# A minibinder on the basic helical face of tetratricopeptide repeat protein 9C

The surface covered by this 73-residue minibinder is largely helical and rich in lysine and arginine, with methionine, histidine and leucine side chains lying among the positive charges. It belongs to tetratricopeptide repeat protein 9C from the oyster family, Ostreidae. All structures and binding effects described here are computed, and none is an experimental measurement.

Target sequence: MAKAVQKPLDEDMIASAERFKMEGNEFFKTKNTKKAMGKYHRAILQLKGVGSDEKMGALLGADIQPKKLSADMEEKFIKLKTDCYNNLAACLLQEKEPNYSKIVEYCEEVLLVSPVNAKAHHRKGVALYHLTNYEESMSSLLKADQSDSSTKKYIQMCKKEIEKQDIKLQATYKAMFGGSSKSKSDNVNNVSVNSNHLSSGDAPSNGISDINETS

Starting binder sequence: MSVPEQRRRIREAMERNPESEVGLAASVAEVARAAGRDVSDEFLDRVDDLTVDDIDGLDDETVDLVYRALRRR

Predicted starting complex, target first:
Amino acid sequence: MAKAVQKPLDEDMIASAERFKMEGNEFFKTKNTKKAMGKYHRAILQLKGVGSDEKMGALLGADIQPKKLSADMEEKFIKLKTDCYNNLAACLLQEKEPNYSKIVEYCEEVLLVSPVNAKAHHRKGVALYHLTNYEESMSSLLKADQSDSSTKKYIQMCKKEIEKQDIKLQATYKAMFGGSSKSKSDNVNNVSVNSNHLSSGDAPSNGISDINETS
Amino acid sequence: MSVPEQRRRIREAMERNPESEVGLAASVAEVARAAGRDVSDEFLDRVDDLTVDDIDGLDDETVDLVYRALRRR
């Protein structure tokens, strides 16, 4: 191409992201979830371009005074990023077979810029429950809105599953090390190989106090 | 890779994993930008609307962009 592609200004990319988010919201209202998610991804792509010139200038060692977003634009940037990732997570939760790993990923993107976002903590907690990560699920749900009935329900469900895991762990431990009385391990769900054997033999990283070198 | 083989692989990816369609336009925009290409929002809206049945009607350049976008994901 004879003409160079001109990168939009940061404010223009933020404005485009806002437009894409609003278009995504319209598709969501009409239950066109795939098109809604496509628009939210388009918005996120625009937001990823924000601040890239300052990064390149610093990387190249140029004496460049970085252009900072105004406080208003920075607030809008954070809100748009938060809204788009939250909306993506909400879209995935509506699917017949939700991709819970992707939901966690999107919620974590929200929490990077908005650590106290109650909806992101709730959706992450729900997704982690369905991924059978019950302790992490409960930790996330405890940071969500505690008056929400779904949050309360999932916390109780997590407590039940953690108790089941504790019972199975005790039975496995007794079978491996104890030998006192055998529990009926065949009545326990065939969950888990004990994925974390206690590794007391792991060599911790020593400091650099050993100066004895040979070659 | 031939364009007919690219079309076949695109259709297979879309049929076997419907999630492969999600965010495809954003991925295509990234591939085009990396190649120094400017693509319109109207083009990207059409990419977001693609179905398996649309793949045979795409021009060869579009097939290549879509194929590369799917490969990078």
């Amino acid at each position: 191409m004879a003409k160079a592609v001109q990168k939009p200004l940061d404010e223009d990319m933020i404005a485009s992201a806002e437009r894409f988010k609003m278009e995504g919201n319209e598709f969501f209202k009409t239950k066109n979830t795939k098109k809604a998610m496509g628009k939210y991804h388009r918005a996120i792509l625009q937001l990823k371009g924000v601040g890239s010139d300052e990064k390149m200038g610093a990387l190249l060692g140029a004496d460049i005074q970085p252009k900072k977003l105004s406080a208003d634009m920075e607030e809008k940037f954070i809100k748009l990023k938060t809204d788009c990732y939250n909306n993506l997570a909400a879209c995935l939760l509506q699917e017949k077979e939700p991709n819970y790993s992707k939901i966690v990923e999107y919620c974590e993107e929200v929490l990077l810029v908005s650590p106290v976002n109650a909806k992101a903590h709730h959706r992450k907690g729900v997704a982690l429950y369905h991924l059978t990560n019950y302790e992490e699920s409960m930790s996330s749900l405890l940071k969500a809105d505690q008056s929400d009935s779904s949050t309360k329900k999932y916390i109780q469900m997590c407590k039940k599953e953690i108790e089941k895991q504790d019972i199975k762990l005790q039975a496995t431990y007794k079978a491996m090390f104890g030998g006192s009385s055998k529990s009926k391990s065949d009545n326990v769900n065939n969950v888990s190989v004990n994925s974390n054997h206690l590794s007391s033999g792991d060599a911790p990283s020593n400091g650099i106090s050993d100066i004895n070198e040979t070659s | 890779m031939s364009v007919p083989e690219q079309r076949r692989r695109i259709r297979e990816a879309m049929e076997r994993n419907p999630e492969s369609e999600v965010g495809l336009a954003a991925s295509v925009a990234e591939v085009a930008r990396a190649a120094g290409r400017d693509v319109s929002d109207e083009f990207l809206d059409r990419v977001d609307d693609l179905t398996v049945d649309d793949i045979d009607g795409l021009d060869d350049e579009t097939v290549d962009l879509v194929y590369r976008a799917l490969r990078r994901r």

At the start, the binder's helix 3 forms salt bridges with target K35, K39 and R42, while its helix 2 lies against target H41 and L45. The loop before helix 2 reaches target K34 and M37. Mutations always refer to the binder, and each design is compared with the parent sequence, meaning the best one up to that point.

## Helix 2 and the loop before it

A25→M lengthens a helix 2 alanine that only grazes target R42. The design is predicted to bind more weakly. It has no reliable modelled placement, so its contacts are unknown, but there may be too little room beside R42 for a methionine.

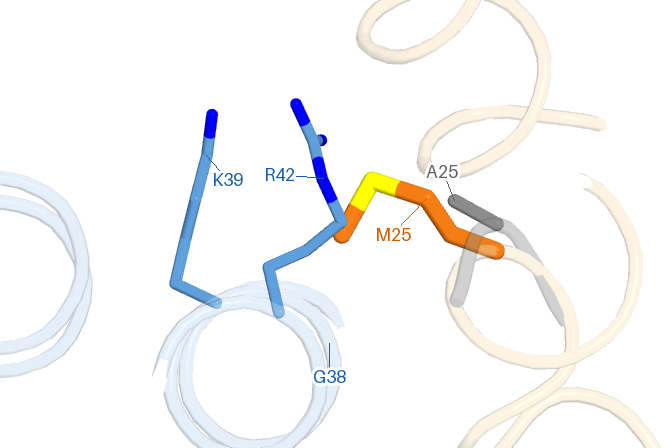
A25→M laid onto the parent's pose near target G38, K39 and R42, with the old side chain in gray, the new one in orange and target residues in blue. Dashes in these pictures mark polar contacts in a single prediction; the text follows the consensus of the predictions, so the two can differ.

The next design combines A26→S and A29→I in the same helix, where A26 rests against target H41 and A29 lightly brushes target L45. The pair is disfavored by the calculation, and the binder's position becomes uncertain. Either the added hydroxyl or the bulkier, branched isoleucine could be responsible, and this design alone cannot separate them.

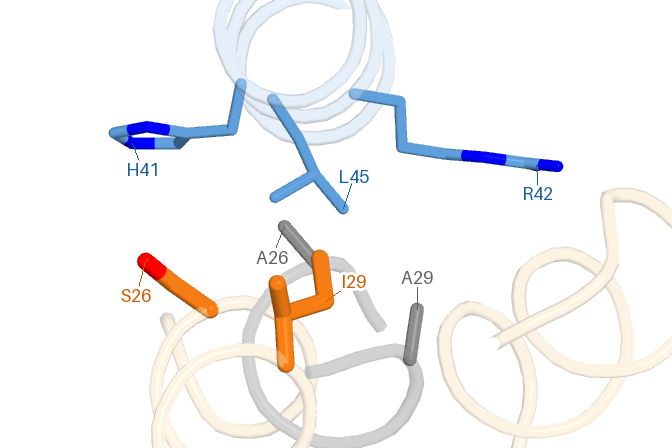
A26→S and A29→I with target H41, R42 and L45.

In the loop, V22→W puts a large aromatic ring in place of a valine that sits against target M37. This mutation is predicted to be deleterious. No dependable pose emerges, though one plausible reading is that tryptophan is too large for the space valine occupies.

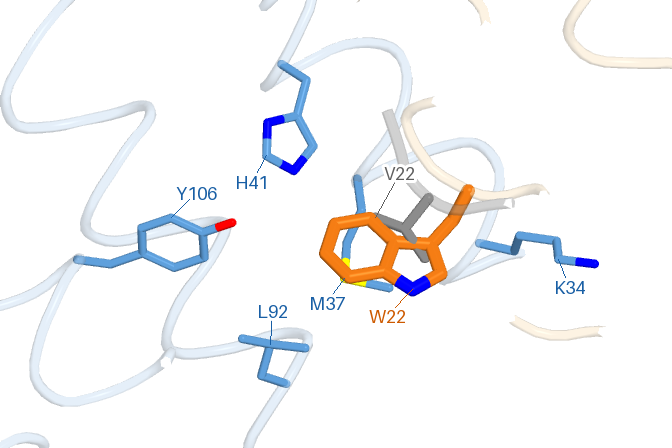
V22→W among target K34, M37, H41, L92 and Y106.

## The acidic face of helix 3

D45→P replaces an aspartate that forms salt bridges with target K39 and R42. The design comes out behind in the prediction, without a trustworthy pose. Proline removes the negative charge and also lacks the backbone NH that a helix uses for hydrogen bonding, so lost charge pairing and a distorted helix are both possible causes.

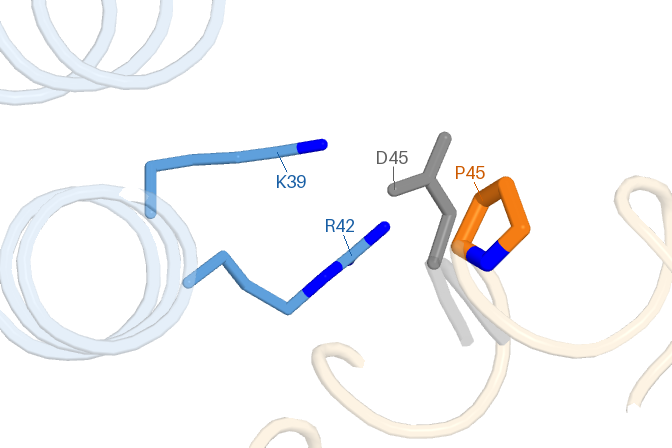
D45→P laid onto the parent's pose beside target K39 and R42.

## Helix 2 against target H41, R42 and L45

A26→S now appears alone, adding a hydroxyl to the alanine that meets target H41. It is predicted to be roughly neutral and is not carried forward. The serine donates or accepts a hydrogen bond at the H41 backbone, binder A29 settles against target L45, and binder E30 trades L45 for a salt bridge with target K48. These changes seem to balance out, which points to A29→I as the likelier liability in the earlier pair.

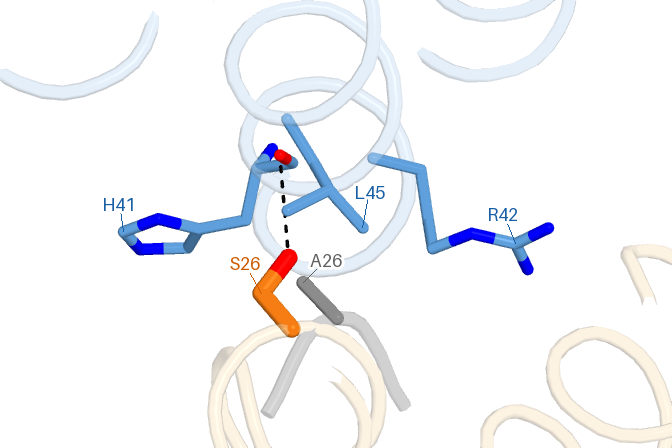
A26→S with target H41, R42 and L45.

A26→L places a larger, hydrophobic side chain at the same contact with target H41. Here the modelled interface deteriorates, and the binder cannot be placed with confidence. Since serine is tolerated and leucine is not, size probably matters more than polarity at this position.

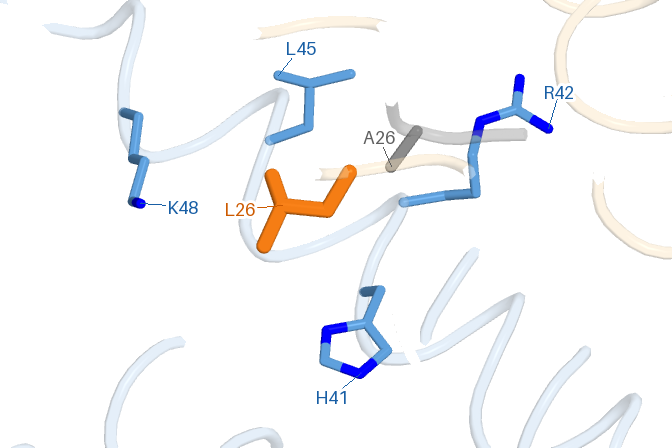
A26→L with target H41, R42, L45 and K48.

A25→G and E30→M come together, removing the methyl group that grazes target R42 and replacing the glutamate that leans on target L45. The design is predicted to bind more tightly and becomes the parent sequence. G25 still only skims R42, and M30 keeps the L45 contact. Methionine may suit the leucine better than a carboxylate does, or glycine may let the helix sit closer, but neither mutation can be credited separately.

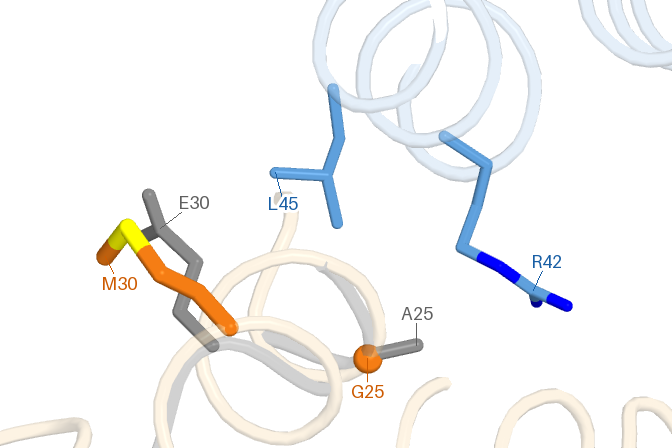
A25→G and E30→M with target R42 and L45.

## The loop at target M37 and a helix 2 site away from the interface

V22→W is tried on this new parent, where the valine still lies against target M37. The calculation disfavors it, again leaving the pose unresolved. The changes in helix 2 do not appear to have made room for the ring.

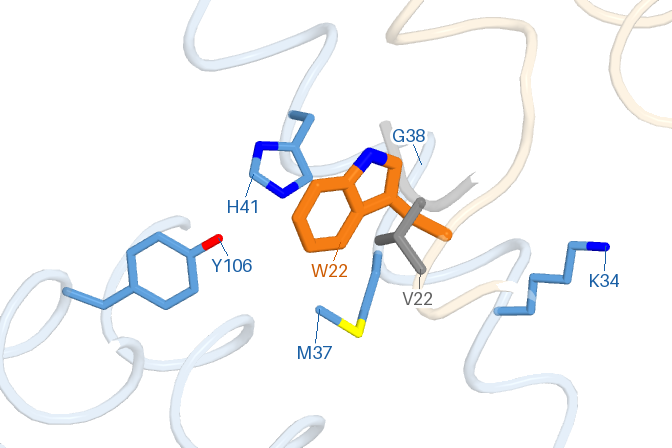
V22→W with target K34, M37, G38, H41 and Y106.

A35→E adds a negative charge at a helix 2 position with no lasting target contact. The modelled interface improves greatly, and this design becomes the parent sequence. E35 makes no lasting contact either, so the contacts do not explain the gain. Long-range attraction to the basic surface or an effect on the binder's own fold is conceivable.

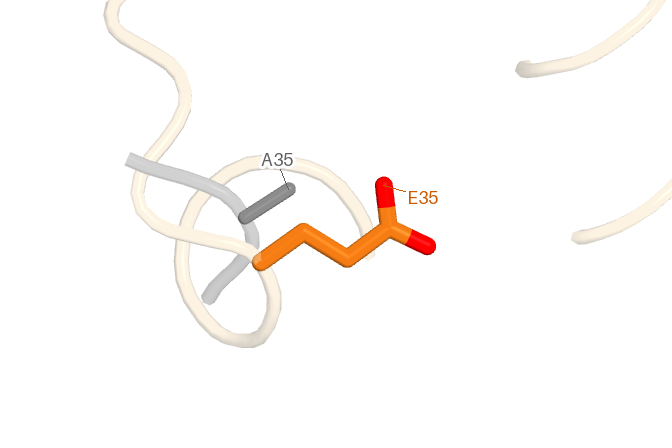
A35→E, with no target residue close enough to be drawn.

With G25, M30 and E35 in place, V22→W once more replaces the valine touching target M37. The design is predicted to bind much more weakly. This time the tryptophan can be located, lying against target K34, L92 and E95 instead of M37. Those new neighbours apparently do not make up for the snug fit of the smaller residue.

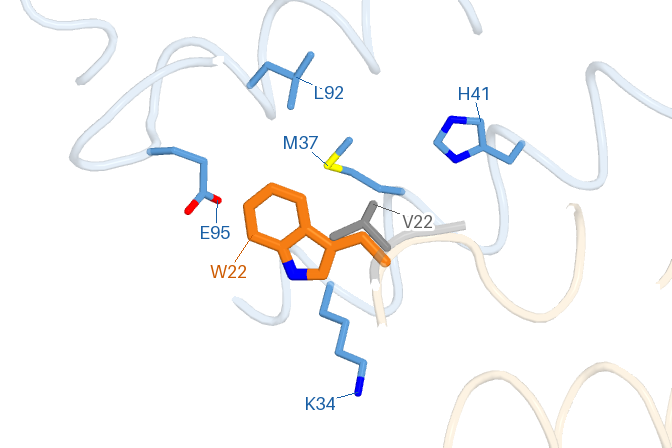
V22→W with target K34, M37, H41, L92 and E95.

E19→V removes a loop glutamate that lies close to the like charge of target E95. It comes out behind in the prediction. The valine rests against E95, and binder V22 gains a contact with target K34. Relieving the repulsion would ordinarily be expected to help, so these contacts leave the result unexplained, although the binder does lose a negative charge beside a largely positive surface.

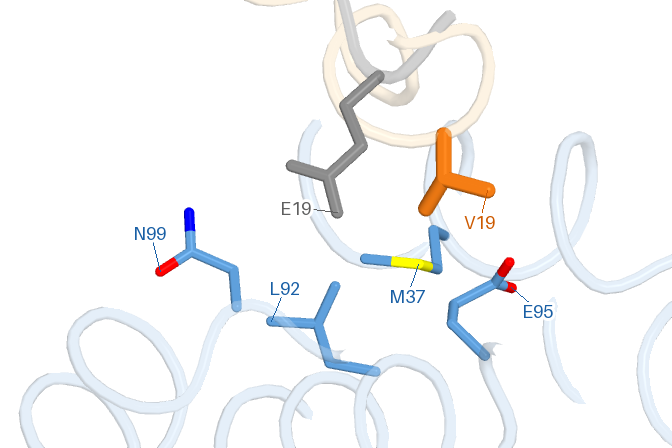
E19→V with target M37, L92, E95 and N99.

V22→M offers a longer, flexible side chain at the contact with target M37. The mutation is predicted to be strongly deleterious. The methionine moves to target H41 and the whole pose shifts. Binder E21 loses its salt bridge with target K34, binder A26 leaves H41, and the backbone hydrogen bond between binder L50 and K34 disappears.

In exchange, binder P18 forms a backbone hydrogen bond with K34, while E21 touches M37 and hydrogen-bonds to target Y106. As with tryptophan, a side chain larger than valine seems unable to preserve the original fit.

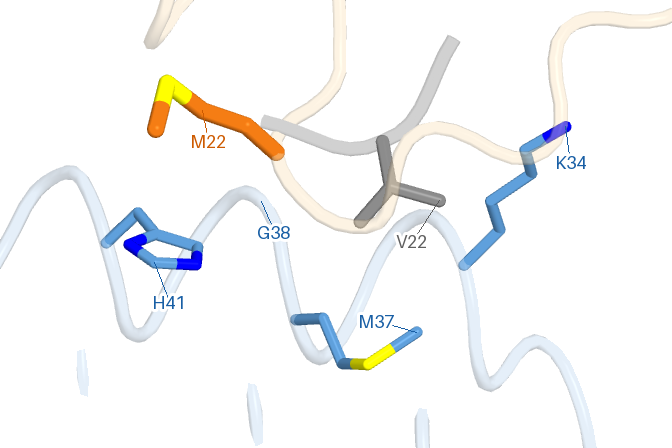
V22→M with target K34, M37, G38 and H41.

## Around target L45 and the loop contacts

R33→V shortens a helix 2 arginine that lies against target L45 in the parent sequence. The design falls far behind in the prediction and has no reliable pose. Arginine has a long aliphatic stem that can cover a leucine while its charged tip stays in water, and valine probably cannot reach as far.

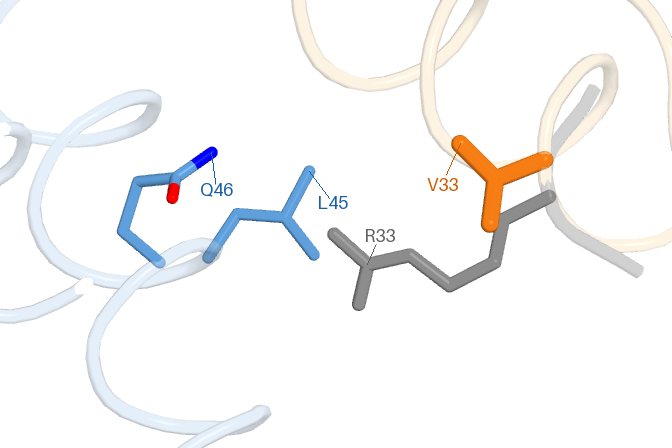
R33→V laid onto the parent's pose near target L45 and Q46.

E19→V and V22→W are then combined, replacing both the glutamate near target E95 and the valine on target M37. Binding is predicted to be weaker. V19 has no persistent partner, W22 only brushes target H41, and the salt bridges from binder E21 to target K34 and from binder D48 to target R42 are lost. Each mutation is disfavored alone, and together they seem to loosen contacts as far away as helix 3.

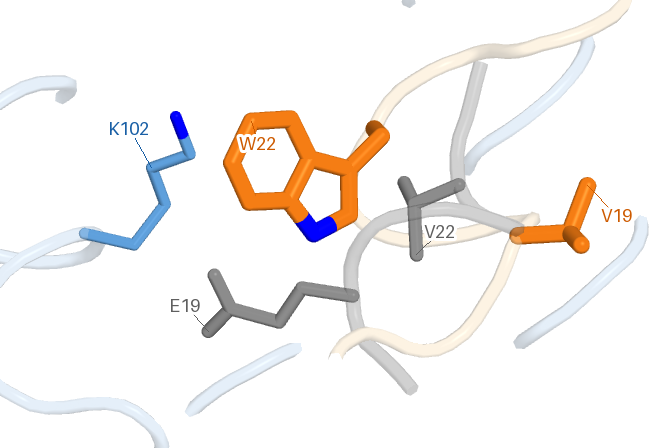
E19→V and V22→W near target K102, with the parent binder laid onto the new pose.

R33→F puts an aromatic ring in place of the arginine touching target L45. The modelled interface deteriorates sharply, with no placement certain enough to show new contacts. Both valine and phenylalanine fare poorly here, so hydrophobicity alone does not seem sufficient. Arginine's reach, flexibility or charge may be what matters.

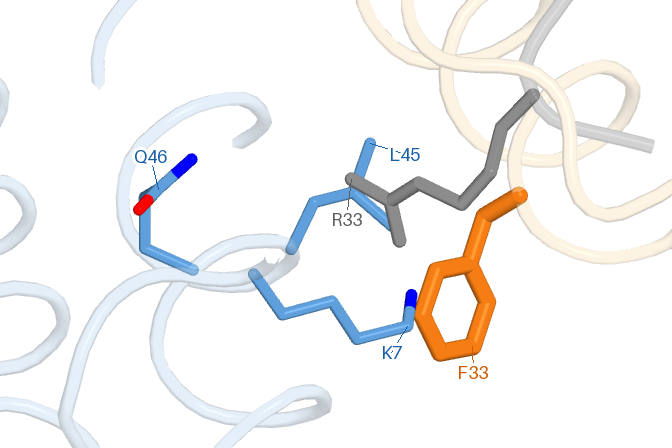
R33→F with target K7, L45 and Q46.

M30→R introduces a positive charge at the helix 2 methionine that also rests on target L45. It is favored by the calculation and becomes the parent sequence. R30 keeps the L45 contact and forms no salt bridge, so the contacts give no clear reason for the gain. Its stem may cover the leucine much as methionine does, with a tip better suited to water.

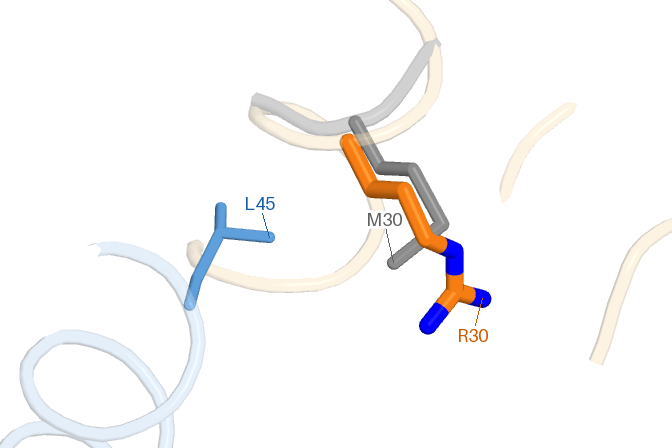
M30→R beside target L45.

## The resulting complex

That design is the best overall, carrying A25→G, E30→R and A35→E relative to the start. It is predicted to bind much more tightly than the starting binder, and its modelled interface is confident.

Final binder sequence: MSVPEQRRRIREAMERNPESEVGLGASVARVARAEGRDVSDEFLDRVDDLTVDDIDGLDDETVDLVYRALRRR

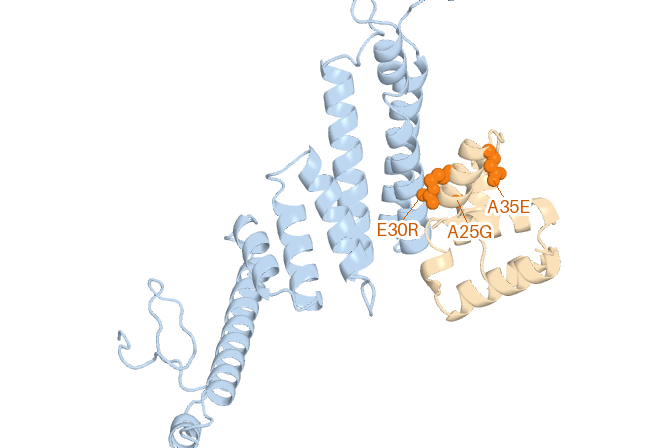
The whole final complex, with the target in pale blue, the binder in pale orange and the side chains that differ from the start as orange spheres.

## What the target asks of a binder

The predictions favor acidic side chains facing the target's basic residues. Binder D41 and D48 pair with target R42, D45 with K39 and R42, D49 with K35, and E21 with K34. In the final model, binder E19 also pairs with target K102 and hydrogen-bonds to N99. Binder L44 lies against R42, and the L50 backbone hydrogen-bonds to K34. Of these binder positions, only 19 and 45 are probed by mutation.

At the centre, the calculation prefers compact residues: valine at binder position 22 against target M37, glycine or alanine at 25, alanine or serine at 26 against target H41, and probably alanine at 29. Over target L45 it favors long, flexible arginines at binder positions 30 and 33. Glutamate at 35 brings a large predicted gain without a steady contact.

The changes to avoid, according to the predictions, are bulkier side chains at binder positions 22, 25 and 26 and probably 29, proline at 45, valine at 19, and valine or phenylalanine at 33.